# Substitutions in a nanobody modelled against an IraD/Gp25-like protein

The target was an IraD/Gp25-like domain-containing protein from an unclassified Candidatus Kentron, possibly one domain of a longer chain. Its site combined a helical face with neighbouring strands, mixing charged and hydrophobic side chains.

Target sequence: MNAMSTAPPTGYDLSPNDWQPALDKGGVVEGVDDIDQCVRTILLTPKGADPHRPAFGSEIHDYVDWPPDRATPHLVRETVRALRAWEPRISEVDVVISHTMGHVTATIRWVPKGDVAARDTDVRLSQ

Starting nanobody: QVQLQESGGGLVQPGGSLRLSCAASGTSTLKPRMGWYRQAPGKERELVASIISGVYTEYAESVEGRFTISRDNVKNTLYLQMNSLKPEDTAMYYCRDGFSTSWGQGTQVTVSS

Numbering runs sequentially along each chain and follows no antibody scheme. All structures and binding outcomes were computed, not measured. Each variant was built on, and compared with, the best design so far, termed the reference. Substitutions always refer to the binder.

1. F99->Y altered a CDR3 phenylalanine that lay against target E92, V93, D94, R109, V111 and A118. Predicted binding dropped sharply, and no reliable complex emerged. The added hydroxyl may have found neither room nor a partner in this closely fitted patch.

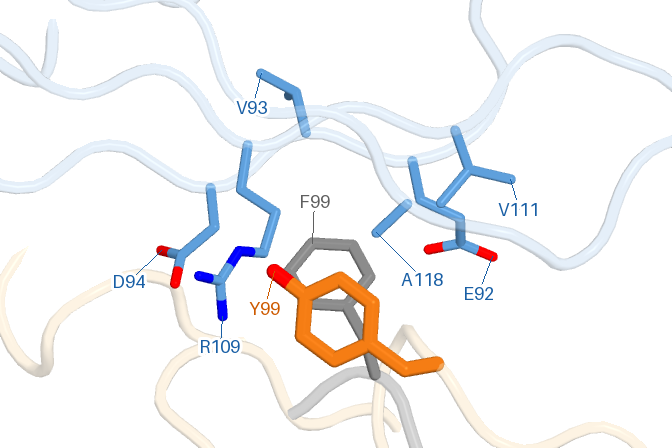
F99->Y beside target E92, D94, R109 and V111, with the old side chain gray, the new one orange and target residues blue. Here and below, any dashes link polar atoms that lie close in one sampled model; the text follows the consensus of the predictions, so the two can differ.

2. I52->H was combined with F99->Y. In CDR2, I52 had rested on target V80, V93 and D94, while F99 covered the patch just described. The pair greatly lowered predicted affinity and left the pose uncertain. Since F99->Y had done so alone, the histidine's effect could not be judged.

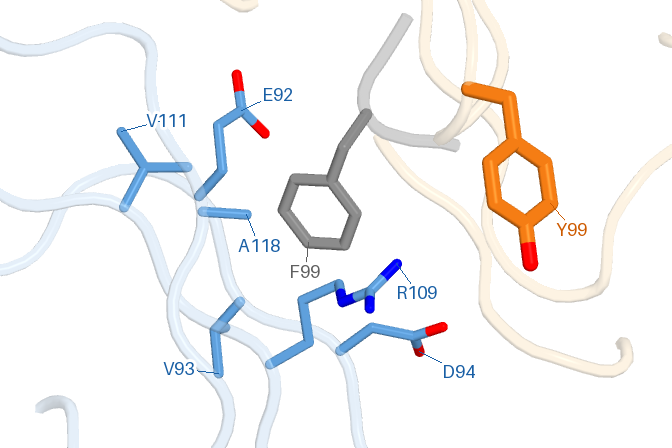
F99->Y overlaid on the earlier pose, near target E92, R109 and V111.

3. P32->G replaced a CDR1 proline that only grazed target D94. Modelled binding appeared stronger, and this variant became the reference. Glycine also made little contact, but binder R33 gained a backbone hydrogen bond to target D94 and binder I52 reached target V95, while binder S53 lost its backbone bond to D94. Removing the rigid ring probably let the loop settle differently against the strand.

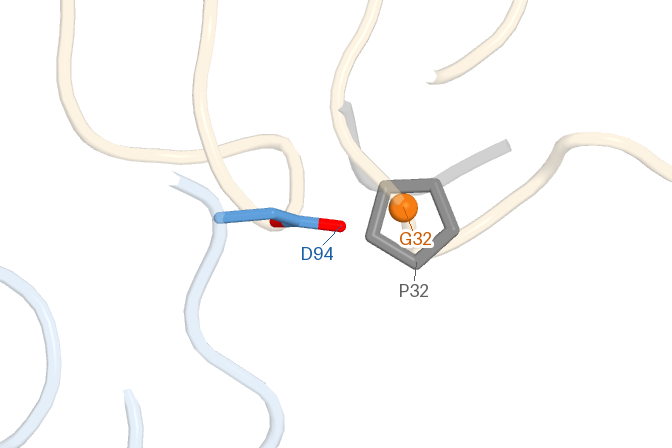
P32->G near target D94, with the old binder overlaid on the new pose.

4. S53->F changed a CDR2 serine that touched target V76 and hydrogen-bonded to the backbone of target V95. The predicted interface was far poorer, with no dependable pose. Phenylalanine could not make the serine's side-chain bond and may have been difficult to accommodate.

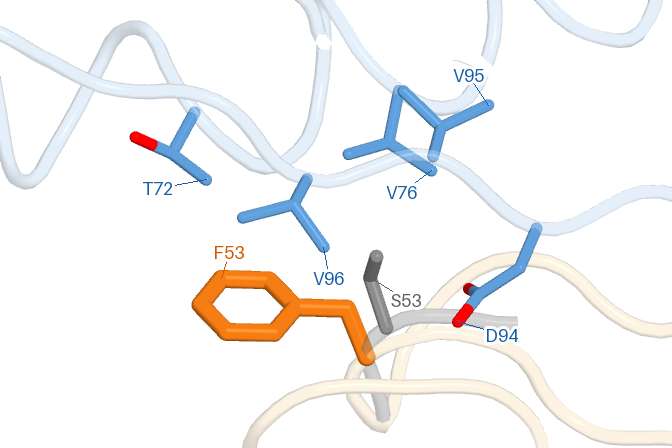
S53->F overlaid on the earlier pose, near target V76, D94 and V95.

5. S100->Y altered a CDR3 residue with no consistent target contact. Computed binding fell. The tyrosine lay against target V116, A117 and A118 and hydrogen-bonded to the V116 backbone, but the pose shifted. These peripheral contacts perhaps came at the expense of the central fit.

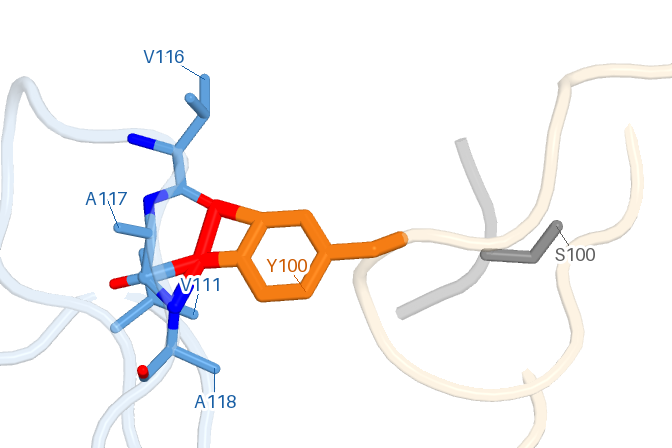
S100->Y beside target V111, V116, A117 and A118.

6. S53->Y again replaced the serine contacting target V76 and V95. It left predicted affinity about unchanged and was not retained. The tyrosine lay against target T72, P73 and V76. Binder R33, Y37 and I52 gained contacts with target V93, E92 and V76 respectively, but R33 lost its backbone bond to target D94, and I52 lost target D94 and V95. Gains and losses may have balanced, although the contacts did not explain why tyrosine was tolerated and phenylalanine was not.

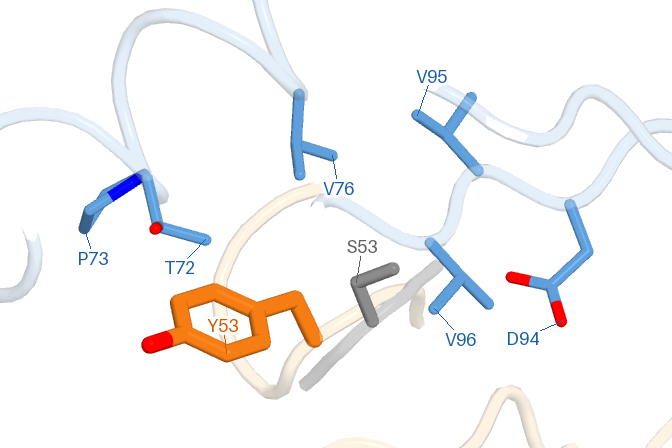
S53->Y beside target T72, P73, V76 and V95.

7. V55->I enlarged a CDR2 residue resting on target P73 and V76. Modelled binding strength seemed level with the reference, so valine was kept. Isoleucine touched the same residues, suggesting that the extra carbon was tolerated but found little more to cover.

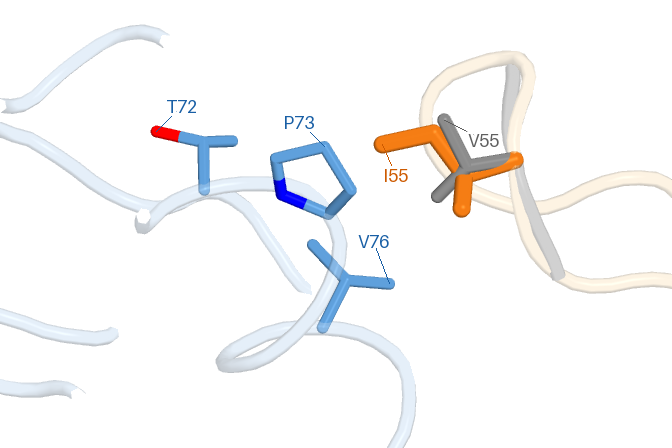
V55->I beside target T72, P73 and V76.

8. F99->W placed a larger ring at the position spanning target E92 to D94, R109, V111 and A118. The computed interface was much worse than the reference's, and the binder could not be placed reliably. Together with the tyrosine result, this suggested little tolerance for anything larger than phenylalanine.

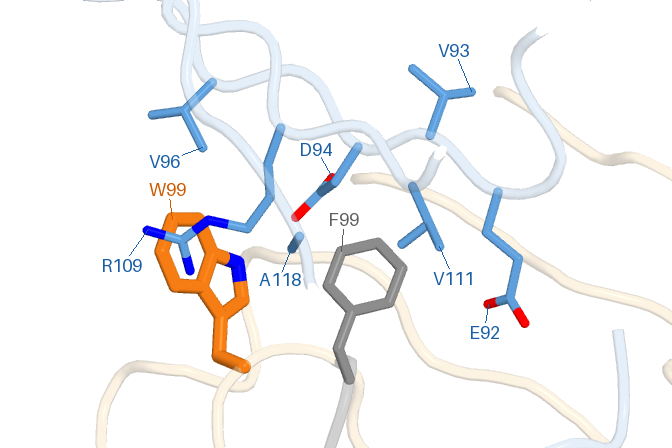
F99->W overlaid on the earlier pose, near target E92, D94, R109 and V111.

9. S53->G removed the side chain at the position contacting target V76 and V95. Predicted binding rose, and the substitution was carried forward. Glycine gave up those contacts but formed a backbone hydrogen bond to target D94, while framework Y37 of the binder regained packing against target E92. Its small size and flexibility probably helped the main chain approach the strand, which appeared more useful than the tyrosine's contacts with the helix.

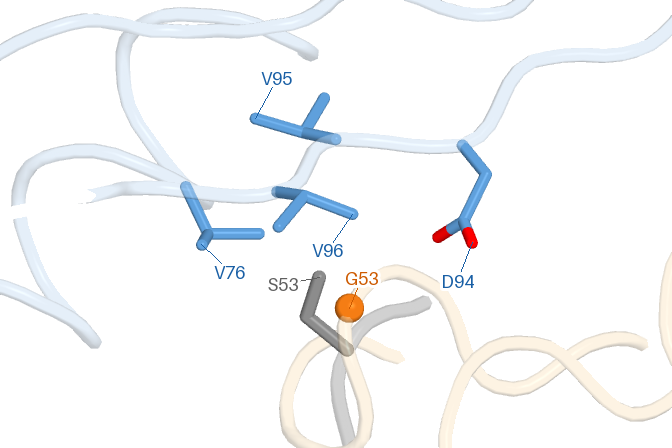
G53 in place of S53, near target V76, D94, V95 and V96.

10. F99->M exchanged the ring lying over target E92 to D94, R109, V111 and A118 for a flexible chain. This sharply reduced predicted affinity and yielded no trustworthy pose. Hydrophobicity alone was apparently insufficient, and the flat shape of phenylalanine probably mattered.

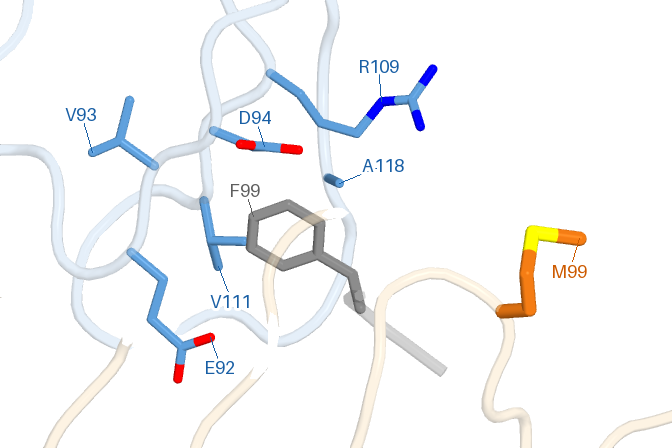
F99->M overlaid on the earlier pose, near target E92, R109 and V111.

11. I52->W was paired with R96->L. I52 had packed against target V80, V93 and D94, and R96 in CDR3 had formed a salt bridge with target E92. Modelled binding appeared far weaker, and no pose was well supported. Crowding by tryptophan, loss of the charge pair, or both could have been responsible.

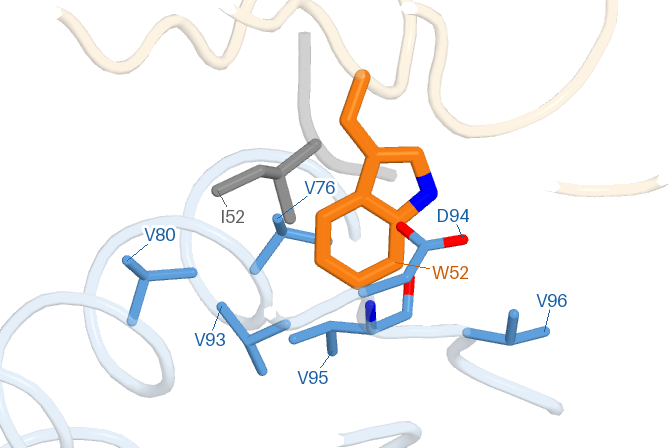
I52->W overlaid on the earlier pose, near target V80, V93, D94 and V95.

12. G32->S added a small polar side chain where glycine by then made no regular target contact. The predicted interface improved, giving a new reference. Serine hydrogen-bonded to target D94. It plausibly supplied a partner for this acidic residue without restoring the constraint of proline.

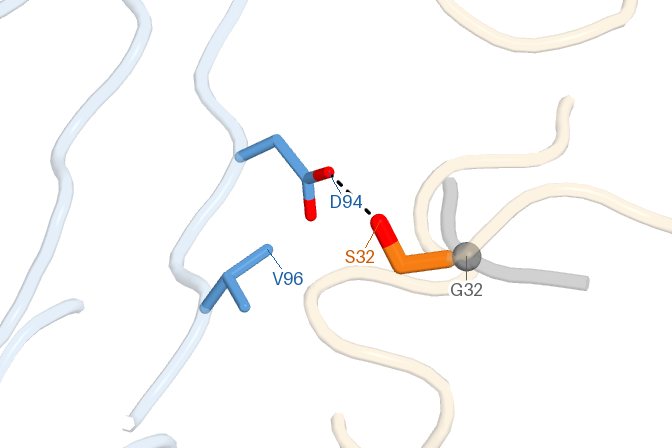
G32->S beside target D94 and V96.

13. E58->Y replaced the CDR2 glutamate that formed a salt bridge with target R84. Computed binding dropped steeply, with no reliable placement of the binder. A bulky, neutral ring probably could not replace a carboxylate suitably positioned against the arginine.

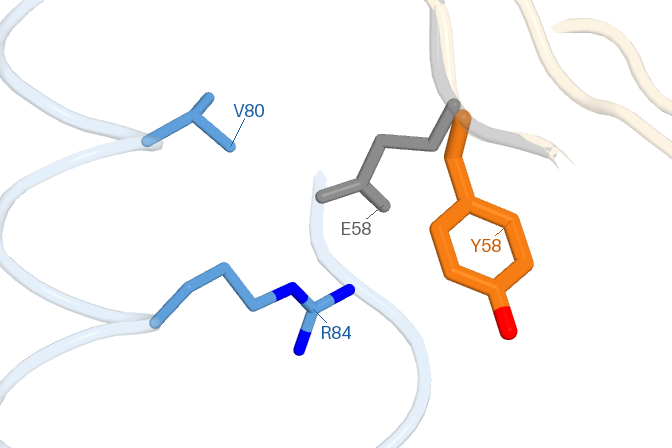
E58->Y overlaid on the earlier pose, near target V80 and R84.

14. S32->H and E58->D together changed the residue hydrogen-bonded to target D94 and the one paired with target R84. They lowered predicted affinity greatly and left the complex uncertain. Histidine was bulkier than serine and aspartate shorter than glutamate, but this variant could not separate their effects.

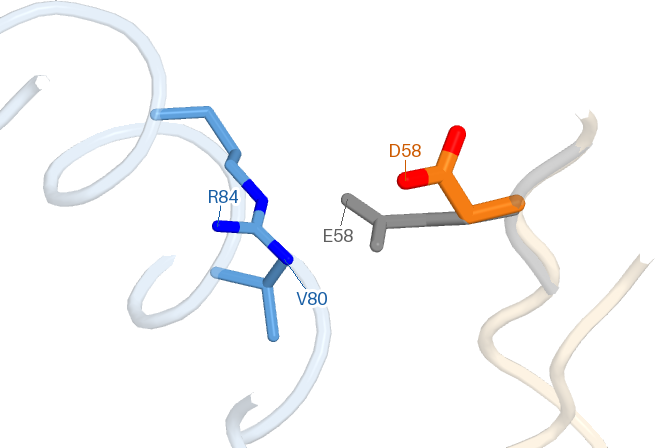
E58->D overlaid on the earlier pose, near target V80 and R84.

15. E58->D was then made alone, shortening the partner of target R84 by one methylene. Modelled binding strength seemed far below the reference's. The salt bridge persisted, so its presence did not explain the result; glutamate's longer reach may have allowed a better geometry. This substitution could by itself account for the preceding loss, leaving histidine at binder position 32 unresolved.

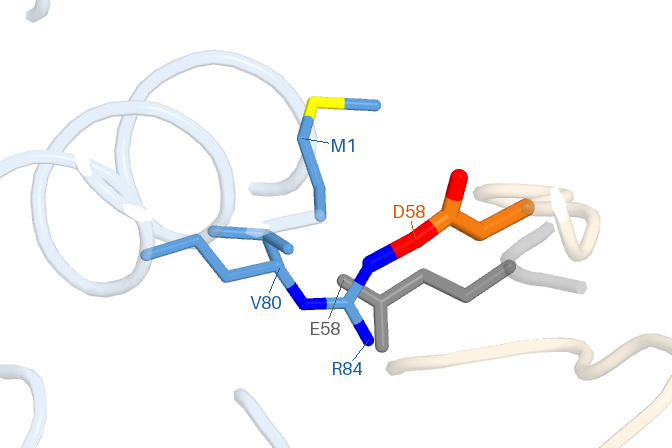
E58->D beside target M1, V80 and R84.

16. Y56->K changed a CDR2 tyrosine lying against target R77 and V80. The predicted interface was much poorer, and no credible pose was obtained. Lysine removed a broad packing surface and probably brought an unfavorable positive charge to a helix bearing target R77, R81 and R84.

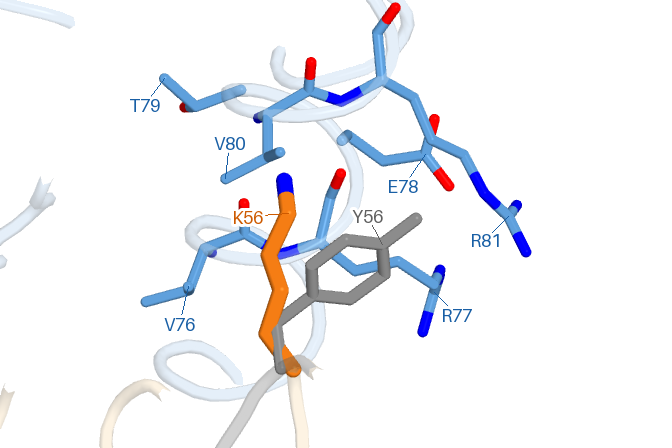
Y56->K overlaid on the earlier pose, near target V76, R77, V80 and R81.

17. L30->F and R33->F were introduced together in CDR1. L30 had no consistent target contact. R33 had packed against target E92 and D94, formed a salt bridge with E92, hydrogen-bonded to the target V93 backbone and used its own backbone to bond to D94. Predicted binding rose, and both substitutions were kept. F30 likewise made no regular contact, while F33 retained the packing and backbone bond at target D94, and binder F99 gained contact with target A118. The lost salt bridge was apparently dispensable, perhaps because binder R96 still paired with target E92. The gain could not be assigned to either substitution alone.

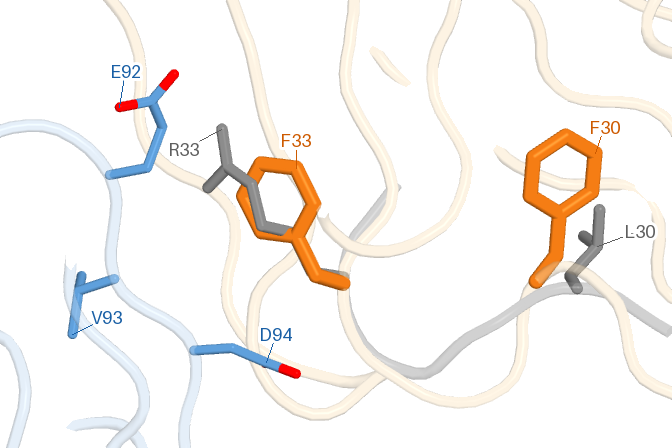
R33->F and L30->F, shown with target E92, V93 and D94.

18. F99->S put a small polar residue in place of the ring contacting target E92 to D94, R109, V111 and A118. It cut predicted affinity severely. Serine made no lasting contact, and binder Y37 lost its packing against target E92. Binder F33 and V55 picked up target E92 and P73 respectively, and the binder G98 backbone bonded to target R109, but these contacts apparently could not replace the ring.

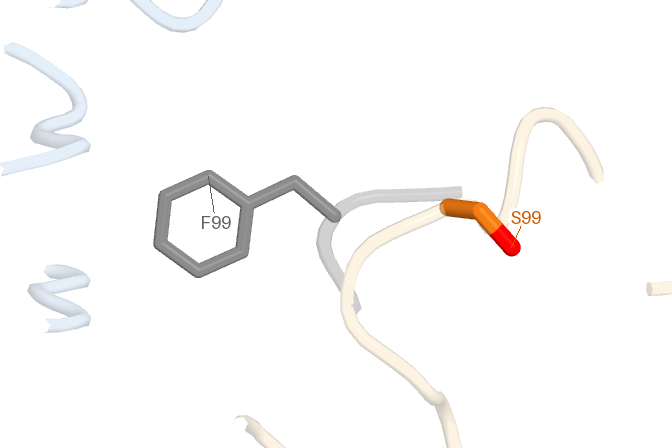
F99->S with the old binder overlaid on the new pose, and no target residue near enough to be drawn.

The best design was variant 17, which carried L30->F, P32->S, R33->F and S53->G. Its interface was modelled with confidence, and its predicted binding was far better than that of the starting nanobody.

Final nanobody: QVQLQESGGGLVQPGGSLRLSCAASGTSTFKSFMGWYRQAPGKERELVASIIGGVYTEYAESVEGRFTISRDNVKNTLYLQMNSLKPEDTAMYYCRDGFSTSWGQGTQVTVSS

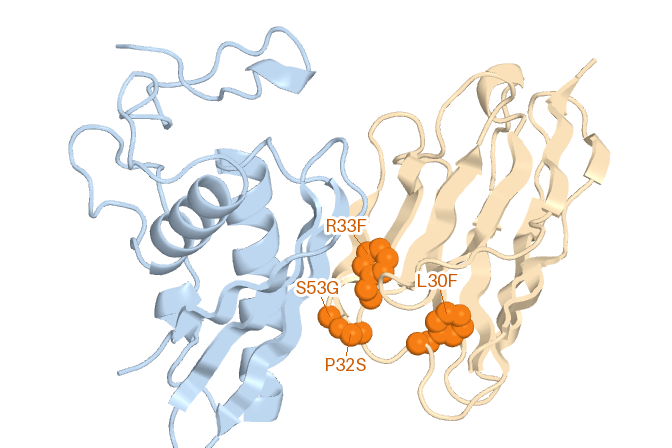
The final complex, with the target pale blue, the binder pale orange and side chains differing from the start as orange spheres.

On the target's strands, the predictions favored phenylalanine at binder position 99, covering target E92 to D94, R109, V111 and A118; larger, more flexible and smaller replacements all fared far worse. They also favored surrounding target D94 with hydrogen bonds, from serine at binder position 32 and the backbones of binder F33 and G53. Binder Y37 and R96 engaged target E92, and binder I52 bridged helix and strand, although none of these three was substituted alone.

On the helix, the predictions favored tyrosine at binder position 56 against target R77 and V80, and glutamate specifically at 58 opposite target R84, with either valine or isoleucine at 55. They argued against proline at binder position 32, phenylalanine at 53, lysine at 56, aspartate or tyrosine at 58, and tyrosine at 100, where added contacts came with a displaced pose.